Student: This site on the DUF2493 domain-containing protein from Pseudomonadota poses a mixed chemical problem: an antibody has to accommodate positive charges, exposed loop backbone and a hydrophobic patch all at once.

The target is: MRLLVCGGRHFEDAEMVHHELTALHWRKPISVVVHGSIAGVGIIAEAWARRHGIAVVRYPPNWEFYGKKAEGLRSDFMLTDSRPDFVVAFPGGRHTADLVQRAINVGLAVLAIPPNTAGACPVAKHPPQRGQPTTASL

The starting antibody Fv is: VH: EVQLVQSGAEVKKPGSSVKVSCKASGGIFSYLPISWVRQAPGQGLEWMGVINFYKGTTNYAQKFQGRVTITADESTSTAYMELSSLRSEDTAVYYCARLDPDDNTLESWGQGTLVTVSS VL: NFMLTQPHSVSESPGKTVTISCTRSSGSISDYYVQWYQQRPGSAPTTVIYEDDERPSGVPDRFSGSIDSSSNSASLTISGLKTEDEADYYCQSVDVDNRELVFGGGTKLTVL

Computed backbone of the complex, before any changes:
């Protein structure tokens, strides 16, 4: 199956991501991992895919051209172009929620992974992971 | 978009408790935390605490520790805030809002619930 | 603990520009995200700025946020003021040590 992976840019639980992706892969073999190239979940999912010899397709936002519209436009293009069979969403913020809603609106099945710790405690900024990726795999 | 709809206004006596509900609709509610904020008449905003729905994990502001209880029912997509040992100073509008775990923004605020504490 | 200090009120004429400050009393303002909320009388707050300088969908680009590390403050700037901008404005950041969200005291904007 073509699997779209999304989640928060501050999500750091690599063991949860590896566990959930491995479980999904056993149930229905994953042929490609699609992600938005946002820090956190996307990077973890990519490492998992490489370990398993699974292809990765990145859909980075074009912040320079579209500014604040970049994530929404990327999300629509990613869903249309990659035509995923299934979506897995790890805990995240507003852009994760927006992507999941867009996926539901086009009829995709979504597995939302609940947080396994209190995601309610405020955290300091991490070094910026938002930005344009250096590679595009469109 | 997620929308948060709160229960109606309440009038309470000092020493009693109040439980305000906050129902989410229109999105994937179950993995986003819900925060509670209050505002006394003519005063500013005051953060009370937050709940994560799946584990029922909470974090309370120190000022309310021991008096506030925040709970959730995932099956109905509803969060609850209970404040005990009410005093006249607890007269306020109580809001729920979604907490963005990436930046701590409060979004999709409910309409507010007025709680009046009077003898 | 820290405080976020805002002016109690500001006023300006339609079409002009206003800046509302939010000064952090301890710790660096730039280490934590700052959000700004607008609250019209009788209504719930709404987000007008998040992550220091980002606008939610639907917020006009005449609203902008900035951080000044030298004064340890955040600012909300509203250009081309309209009468509909008359509201209370709150900044918000996080107290990581006490695990709390912290609001500024609020600023009443009057558009004369």
């Amino acid at each position: 199956m073509r699997l779209l992976v999304c989640g928060g840019r501050h999500f750091e639980d690599a063991e949860m991501v590896h566990h959930e992706l491995t479980a999904l892969h056993w149930r229905k073999p994953i042929s490609v991992v699609v992600h938005g190239s946002i820090a956190g979940v996307g990077i973890i999912a990519e490492a998992w895919a490489r370990r398993h010899g699974i292809a990765v397709v990145r859909y980075p936002p074009n912040w320079e051209f579209y500014g604040k519209k970049a994530e929404g436009l990327r999300s629509d293009f990613m869903l249309t172009d990659s035509r995923p069979d299934f979506v897995v969403a790890f805990p995240g913020g507003r852009h994760t929620a927006d992507l999941v809603q867009r996926a539901i609106n086009v009829g995709l099945a979504v597995l939302a992974i609940p947080p396994n710790t209190a995601g309610a405690c405020p955290v300091a900024k991490h070094p910026p992971q938002r930005g344009q990726p250096t590679t595009a795999s469109l | 978009e997620v929308q948060l709809v709160q229960s109606g206004a309440e009038v309470k006596k000092p020493g009693s408790s109040v439980k305000v509900s906050c129902k989410a609709s229109g999105g994937i509610f179950s993995y986003l935390p819900i925060s509670w904020v209050r505002q006394a008449p003519g005063q500013g905003l005051e953060w009370m605490g937050v709940i994560n729905f799946y584990k029922g994990t909470t974090n309370y502001a120190q000022k309310f520790q021991g008096r506030v209880t925040i709970t959730a029912d995932e099956s109905t997509s509803t969060a609850y805030m209970e404040l005990s040992s009410l005093r006249s100073e607890d007269t306020a509008v109580y809001y729920c809002a979604r907490l963005d775990p990436d930046d701590n923004t409060l979004e999709s605020w409910g309409q507010g619930t007025l709680v009046t504490v009077s003898s | 603990n820290f405080m976020l200090t805002q002016p109690h009120s500001v006023s300006e004429s339609p079409g002009k520009t206003v800046t509302i400050s939010c000064t952090r009393s301890s710790g660096s303002i730039s280490d934590y995200y700052v959000q700004w909320y607008q609250q019209r009388p009788g209504s719930a707050p709404t987000t007008v700025i998040y992550e220091d300088d980002e606008r939610p969908s639907g917020v006009p680009d005449r609203f902008s946020g900035s951080i000044d590390s030298s004064s340890n403050s955040a600012s909300l700037t509203i250009s081309g003021l309209k009468t509909e901008d008359e509201a209370d404005y709150y900044c918000q950041s996080v107290d990581v040590d006490n695990r709390e969200l912290v609001f500024g005291g609020g600023t009443k904007l009057t558009v004369l």

Tutor: All the structures and outcomes here are computed predictions, with no experimental test behind them. Residues are numbered sequentially along each chain, not by an antibody scheme.

Student: The first trial is heavy-chain N52D, in CDR-H2, where the asparagine rests against target P115. What happens?

Tutor: Predicted affinity is about the same, so the starting design remains the current lead. The antibody is modelled in a different pose, with the aspartate just grazing target W63.

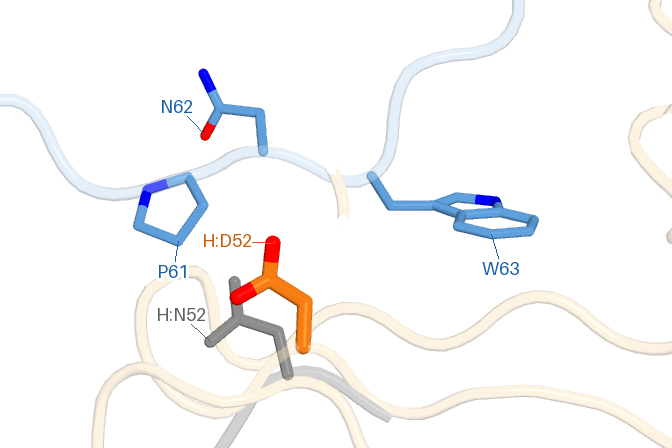
Heavy-chain N52D near target P61, N62 and W63, with the old binder laid onto the new pose, the old side chain gray, the new one orange and target residues blue. Dashes in these pictures mark polar contacts in a single prediction; some don't hold up in repeat predictions, and the text doesn't count them.

Student: Heavy-chain N104, in CDR-H3, brushes target P122 and V123. What about N104F?

Tutor: It underperforms in silico and is dropped. No reliable pose emerges, so contacts cannot tell us why.

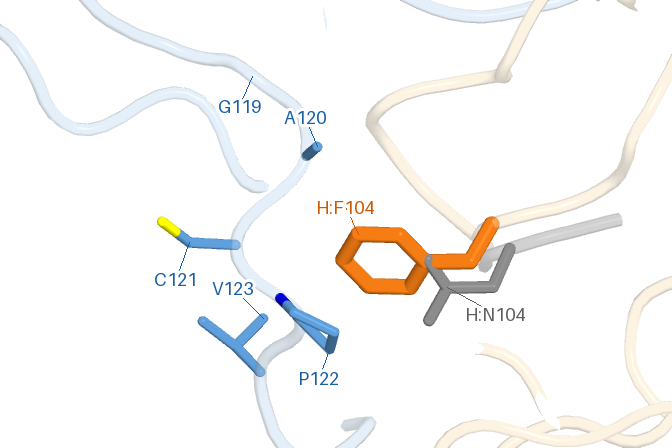
Heavy-chain N104F with target residues G119 through V123.

Student: Next door, heavy-chain T105 hydrogen-bonds to target R94. How does T105W do?

Tutor: Predicted affinity is far lower, and the complex cannot be placed with confidence. Heavy-chain D100, D103 and E107 all pair with that arginine, so an indole may crowd the cluster. Threonine stays.

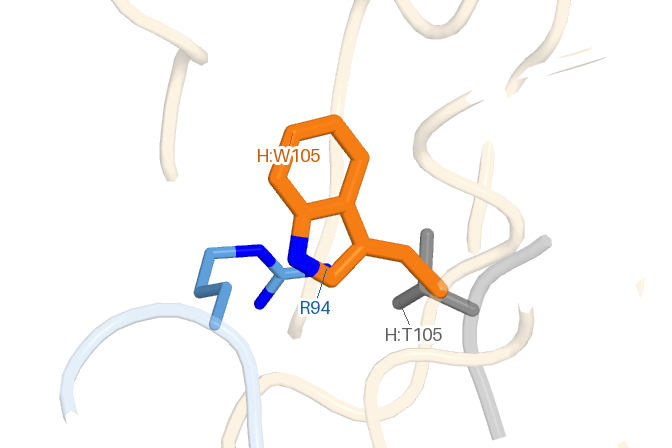
Heavy-chain T105W beside target R94, with the variant laid onto the earlier pose.

Student: Now heavy-chain N52D comes with heavy-chain D102E. N52 touches target P115, while D102, in CDR-H3, forms a salt bridge with target R9 and hydrogen bonds with H10 and G93.

Tutor: The pair outperforms the start in silico and becomes the current lead. D52 lies against target G119 and A120. E102 lacks the salt bridge in this model but hydrogen-bonds to the backbone of target R9, H10 and G93, perhaps helped by its longer reach. Heavy-chain N104 also gains a bond to the target V123 backbone, though some packing is lost elsewhere. N52D alone is neutral, but D102E is never tried alone, so the gain may need both.

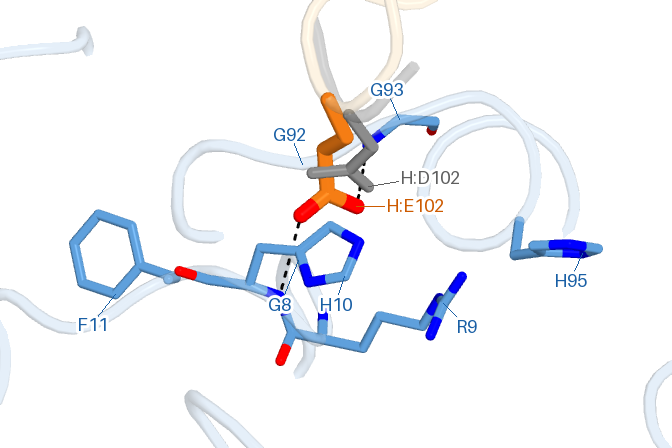
Heavy-chain D102E among target G8, R9, H10, G92 and G93.

Student: Heavy-chain T57, in CDR-H2, only skims target A118 and A120. And T57W?

Tutor: Predicted affinity is essentially unchanged, and the current lead stands. The tryptophan covers target T117, A118 and G119, but extra contact with this loop apparently adds little.

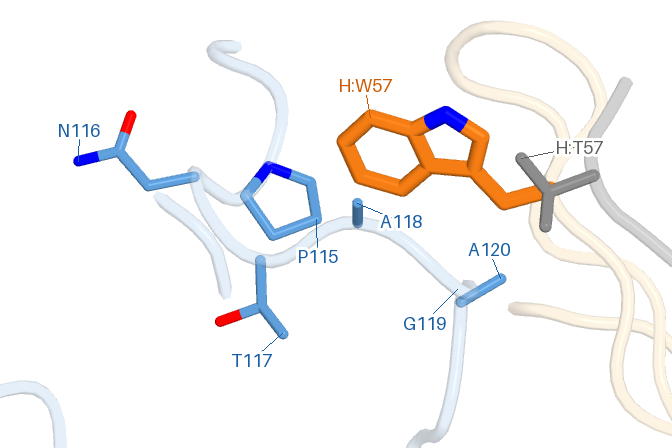
Heavy-chain T57W along the target loop from P115 to A120.

Student: Light-chain R55, in CDR-L2, makes marginal contact with target K68. What does R55S do?

Tutor: Predicted affinity increases, and the mutation joins the current lead. The serine hydrogen-bonds to target K68, as does the backbone of light-chain V59. Removing a long, positive side chain probably lets the lysine approach.

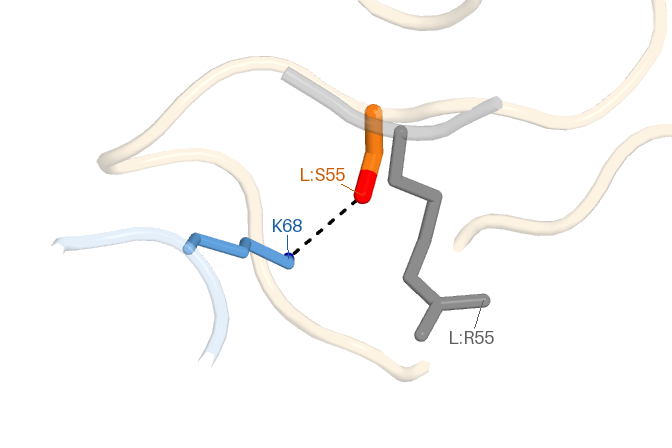
Light-chain R55S beside target K68.

Student: Next come heavy-chain P101E and N104Y together. P101 lightly touches target G92, G93 and V123; N104 sits against target P122 and bonds to the V123 backbone.

Tutor: This variant underperforms by a wide margin in silico and is set aside. The pose changes, with Y104 packing and hydrogen-bonding at target W63 and E101 grazing P61 and W63. Losing proline's rigidity or adding a ring could disturb CDR-H3, but the trial cannot separate them.

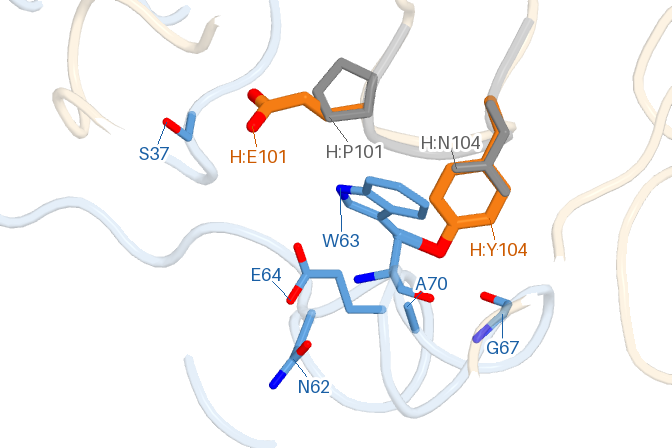
Heavy-chain P101E and N104Y near target N62, W63 and E64, with the old binder laid onto the new pose.

Student: Heavy-chain F53, in CDR-H2, has no consistent contact with the target. How does F53I fare?

Tutor: Predicted affinity is higher, making this the current lead. Isoleucine has no lasting contact either. Elsewhere, the heavy-chain V2 backbone bonds to target Q101, heavy-chain I28 reaches target V110 and heavy-chain D52 meets target A120, while heavy-chain Y54 loses some packing and I28 a backbone bond. The effect may be indirect, through loop shape; the contacts do not settle it.

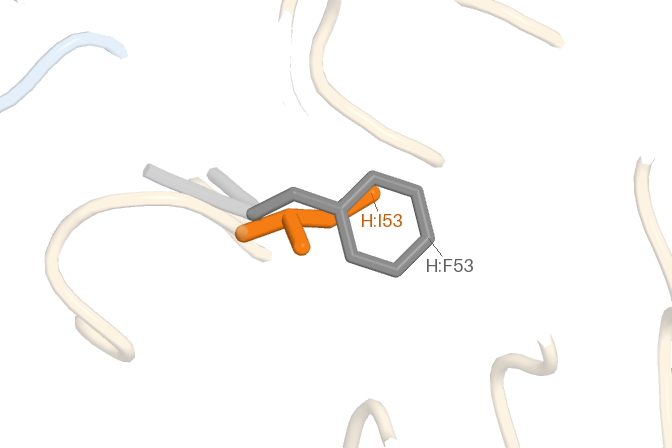
Heavy-chain F53I, with no target residue close enough to draw.

Student: Heavy-chain L32, in CDR-H1, nestles against target G93, R94 and A97. What about L32T?

Tutor: Predicted affinity decreases sharply, so leucine stays. There is no trustworthy pose, but the shorter, more polar threonine probably cannot fill the same space against the helix.

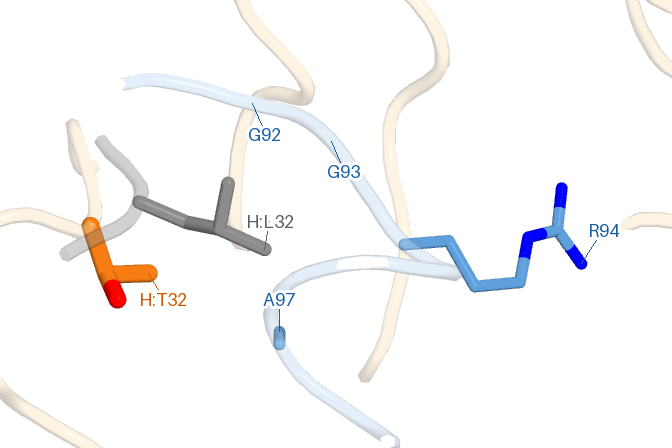
Heavy-chain L32T with target G92, G93, R94 and A97.

Student: In that same loop, take heavy-chain I28W with Y31L. I28 contacts target V100, I104 and V110. Y31 hydrogen-bonds to the backbone of target F90 and G92 and lies against G92, T96 and A97.

Tutor: Predicted affinity is much lower, and neither is kept. W28 retains target V100 and I104 and adds a backbone bond to Q101, but loses V110. L31 touches target A97 and V100 and has no hydroxyl to replace the tyrosine's bonds. Either mutation could contribute.

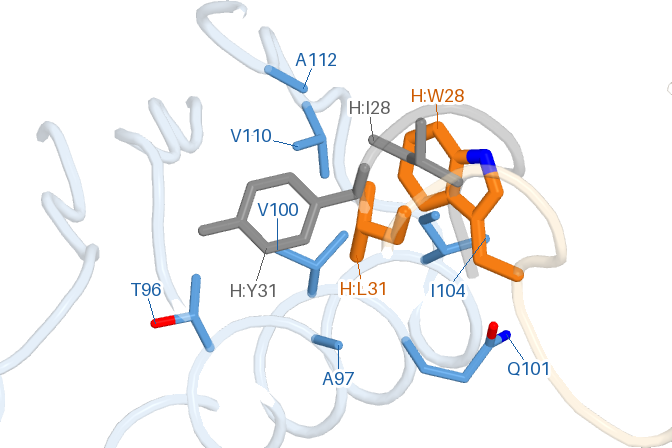
Heavy-chain I28W and Y31L near target A97, V100, Q101, I104 and V110.

Student: And heavy-chain I28Y by itself, at that patch of target V100, I104 and V110?

Tutor: It underperforms the current lead in silico. The tyrosine trades target V110 for A112 and makes a backbone bond to Q101. Both aromatic replacements lose V110, which suggests that the compact, branched isoleucine fits better. It stays.

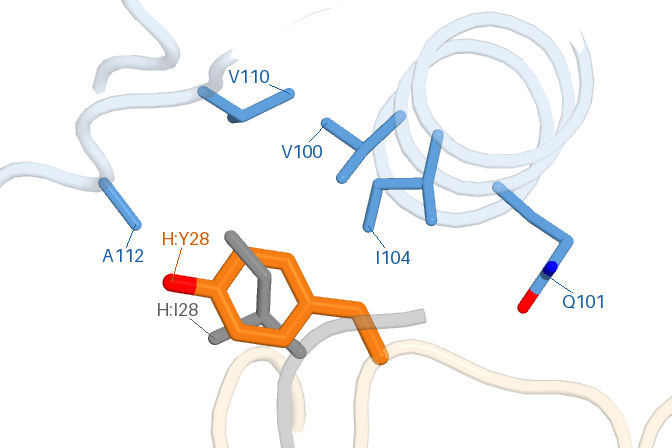
Heavy-chain I28Y with target V100, Q101, I104, V110 and A112.

Student: Heavy-chain G26, also in CDR-H1, just reaches target Q101. What does G26T do?

Tutor: Predicted affinity decreases, so glycine is retained. Threonine still only grazes Q101, and the heavy-chain V2 backbone loses its bond to that residue. Glycine may permit a backbone shape that threonine resists.

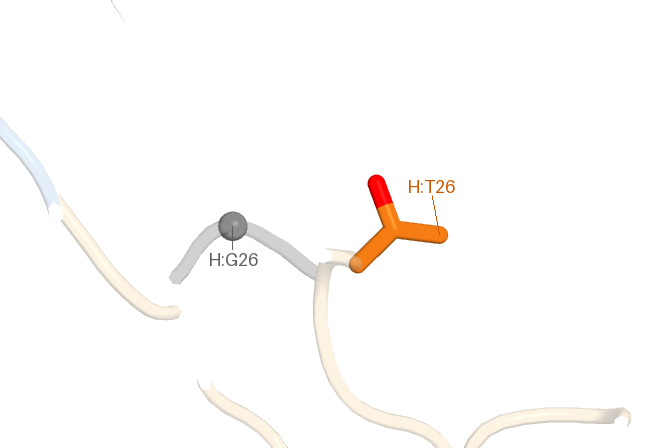
Heavy-chain G26T, with the old binder laid onto the new pose and no target residue close enough to draw.

Student: Light-chain S30, in CDR-L1, bonds through its backbone to target K125. How about S30E?

Tutor: It performs about equally in silico and is not carried forward. That bond disappears, and the glutamate finds no stable partner despite the nearby lysine.

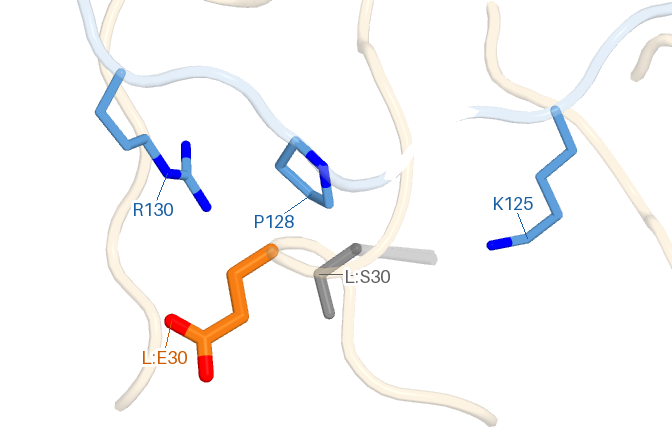
Light-chain S30E near target K125, P128 and R130.

Student: Light-chain S57, in CDR-L2, rests against target K68. What happens with S57R?

Tutor: Predicted affinity is lower, and the current lead holds. The pose shifts, and the arginine ends up near target R102. Repulsion between like charges is a plausible cause.

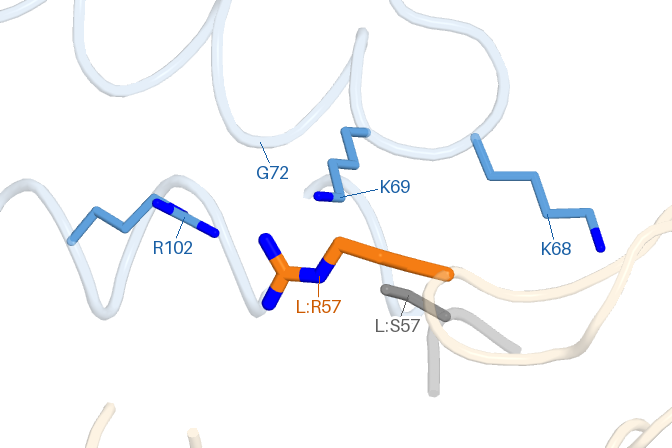
Light-chain S57R with target K68, K69, G72 and R102.

Student: What about heavy-chain Y31N with light-chain Y50Q? Y31 bonds to the target F90 and G92 backbone, and Y50, in the framework, leans on target R94.

Tutor: The combination underperforms heavily in silico and is discarded. N31 contacts target A97 and bonds to its backbone instead, while Q50 still touches R94. Heavy-chain I28 loses target V110, and heavy-chain L32 loses target R94. Asparagine may be too short to stand in for tyrosine, though neither mutation is isolated.

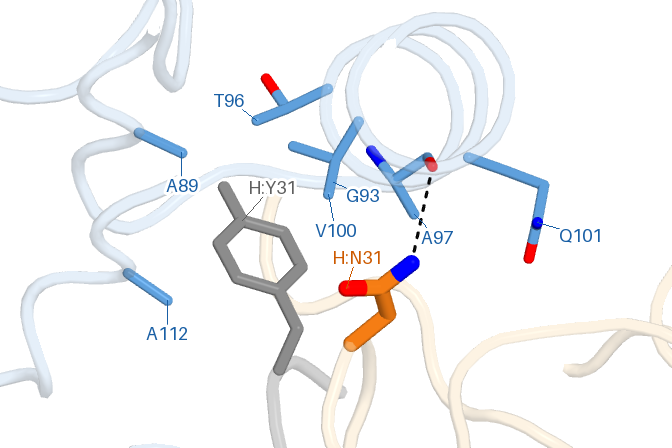
Heavy-chain Y31N near target G93, T96, A97 and V100.

Student: Which design ranks highest overall?

Tutor: The one carrying heavy-chain N52D, F53I and D102E with light-chain R55S. Its predicted affinity is far higher than the start's, and its interface is modelled with confidence.

Its sequence is: VH: EVQLVQSGAEVKKPGSSVKVSCKASGGIFSYLPISWVRQAPGQGLEWMGVIDIYKGTTNYAQKFQGRVTITADESTSTAYMELSSLRSEDTAVYYCARLDPEDNTLESWGQGTLVTVSS VL: NFMLTQPHSVSESPGKTVTISCTRSSGSISDYYVQWYQQRPGSAPTTVIYEDDESPSGVPDRFSGSIDSSSNSASLTISGLKTEDEADYYCQSVDVDNRELVFGGGTKLTVL

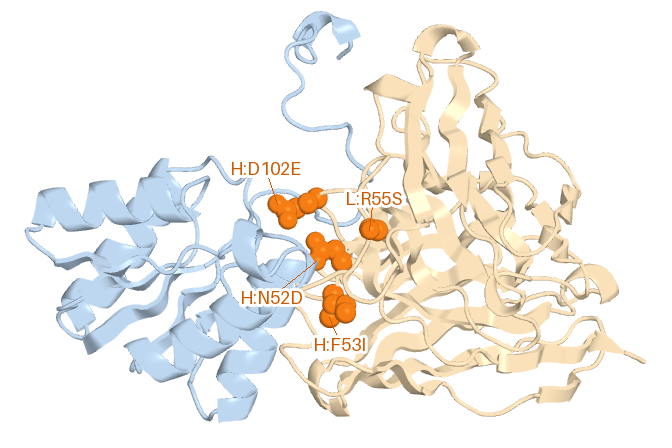
The whole final complex, with the target pale blue, the binder pale orange and side chains that differ from the start as orange spheres.

Student: So what does this target want from a binder?

Tutor: The predictions favor an acidic CDR-H3. Heavy-chain D100, D103 and E107 surround target R94, while heavy-chain E102 bonds to loop backbone and, in the final model, pairs with target R9. Along the target helix, they favor aliphatic side chains at heavy-chain 28 and 32, and probably tyrosine at 31, although it is only replaced alongside other mutations. Near target K68, they favor small polar residues at light-chain 55 and 57. In CDR-H2, aspartate at heavy-chain 52 is accommodated, and isoleucine is preferred to phenylalanine at 53.

They weigh against arginine at those light-chain positions, aromatic rings at heavy-chain 28, 104 and 105, and threonine in place of heavy-chain G26.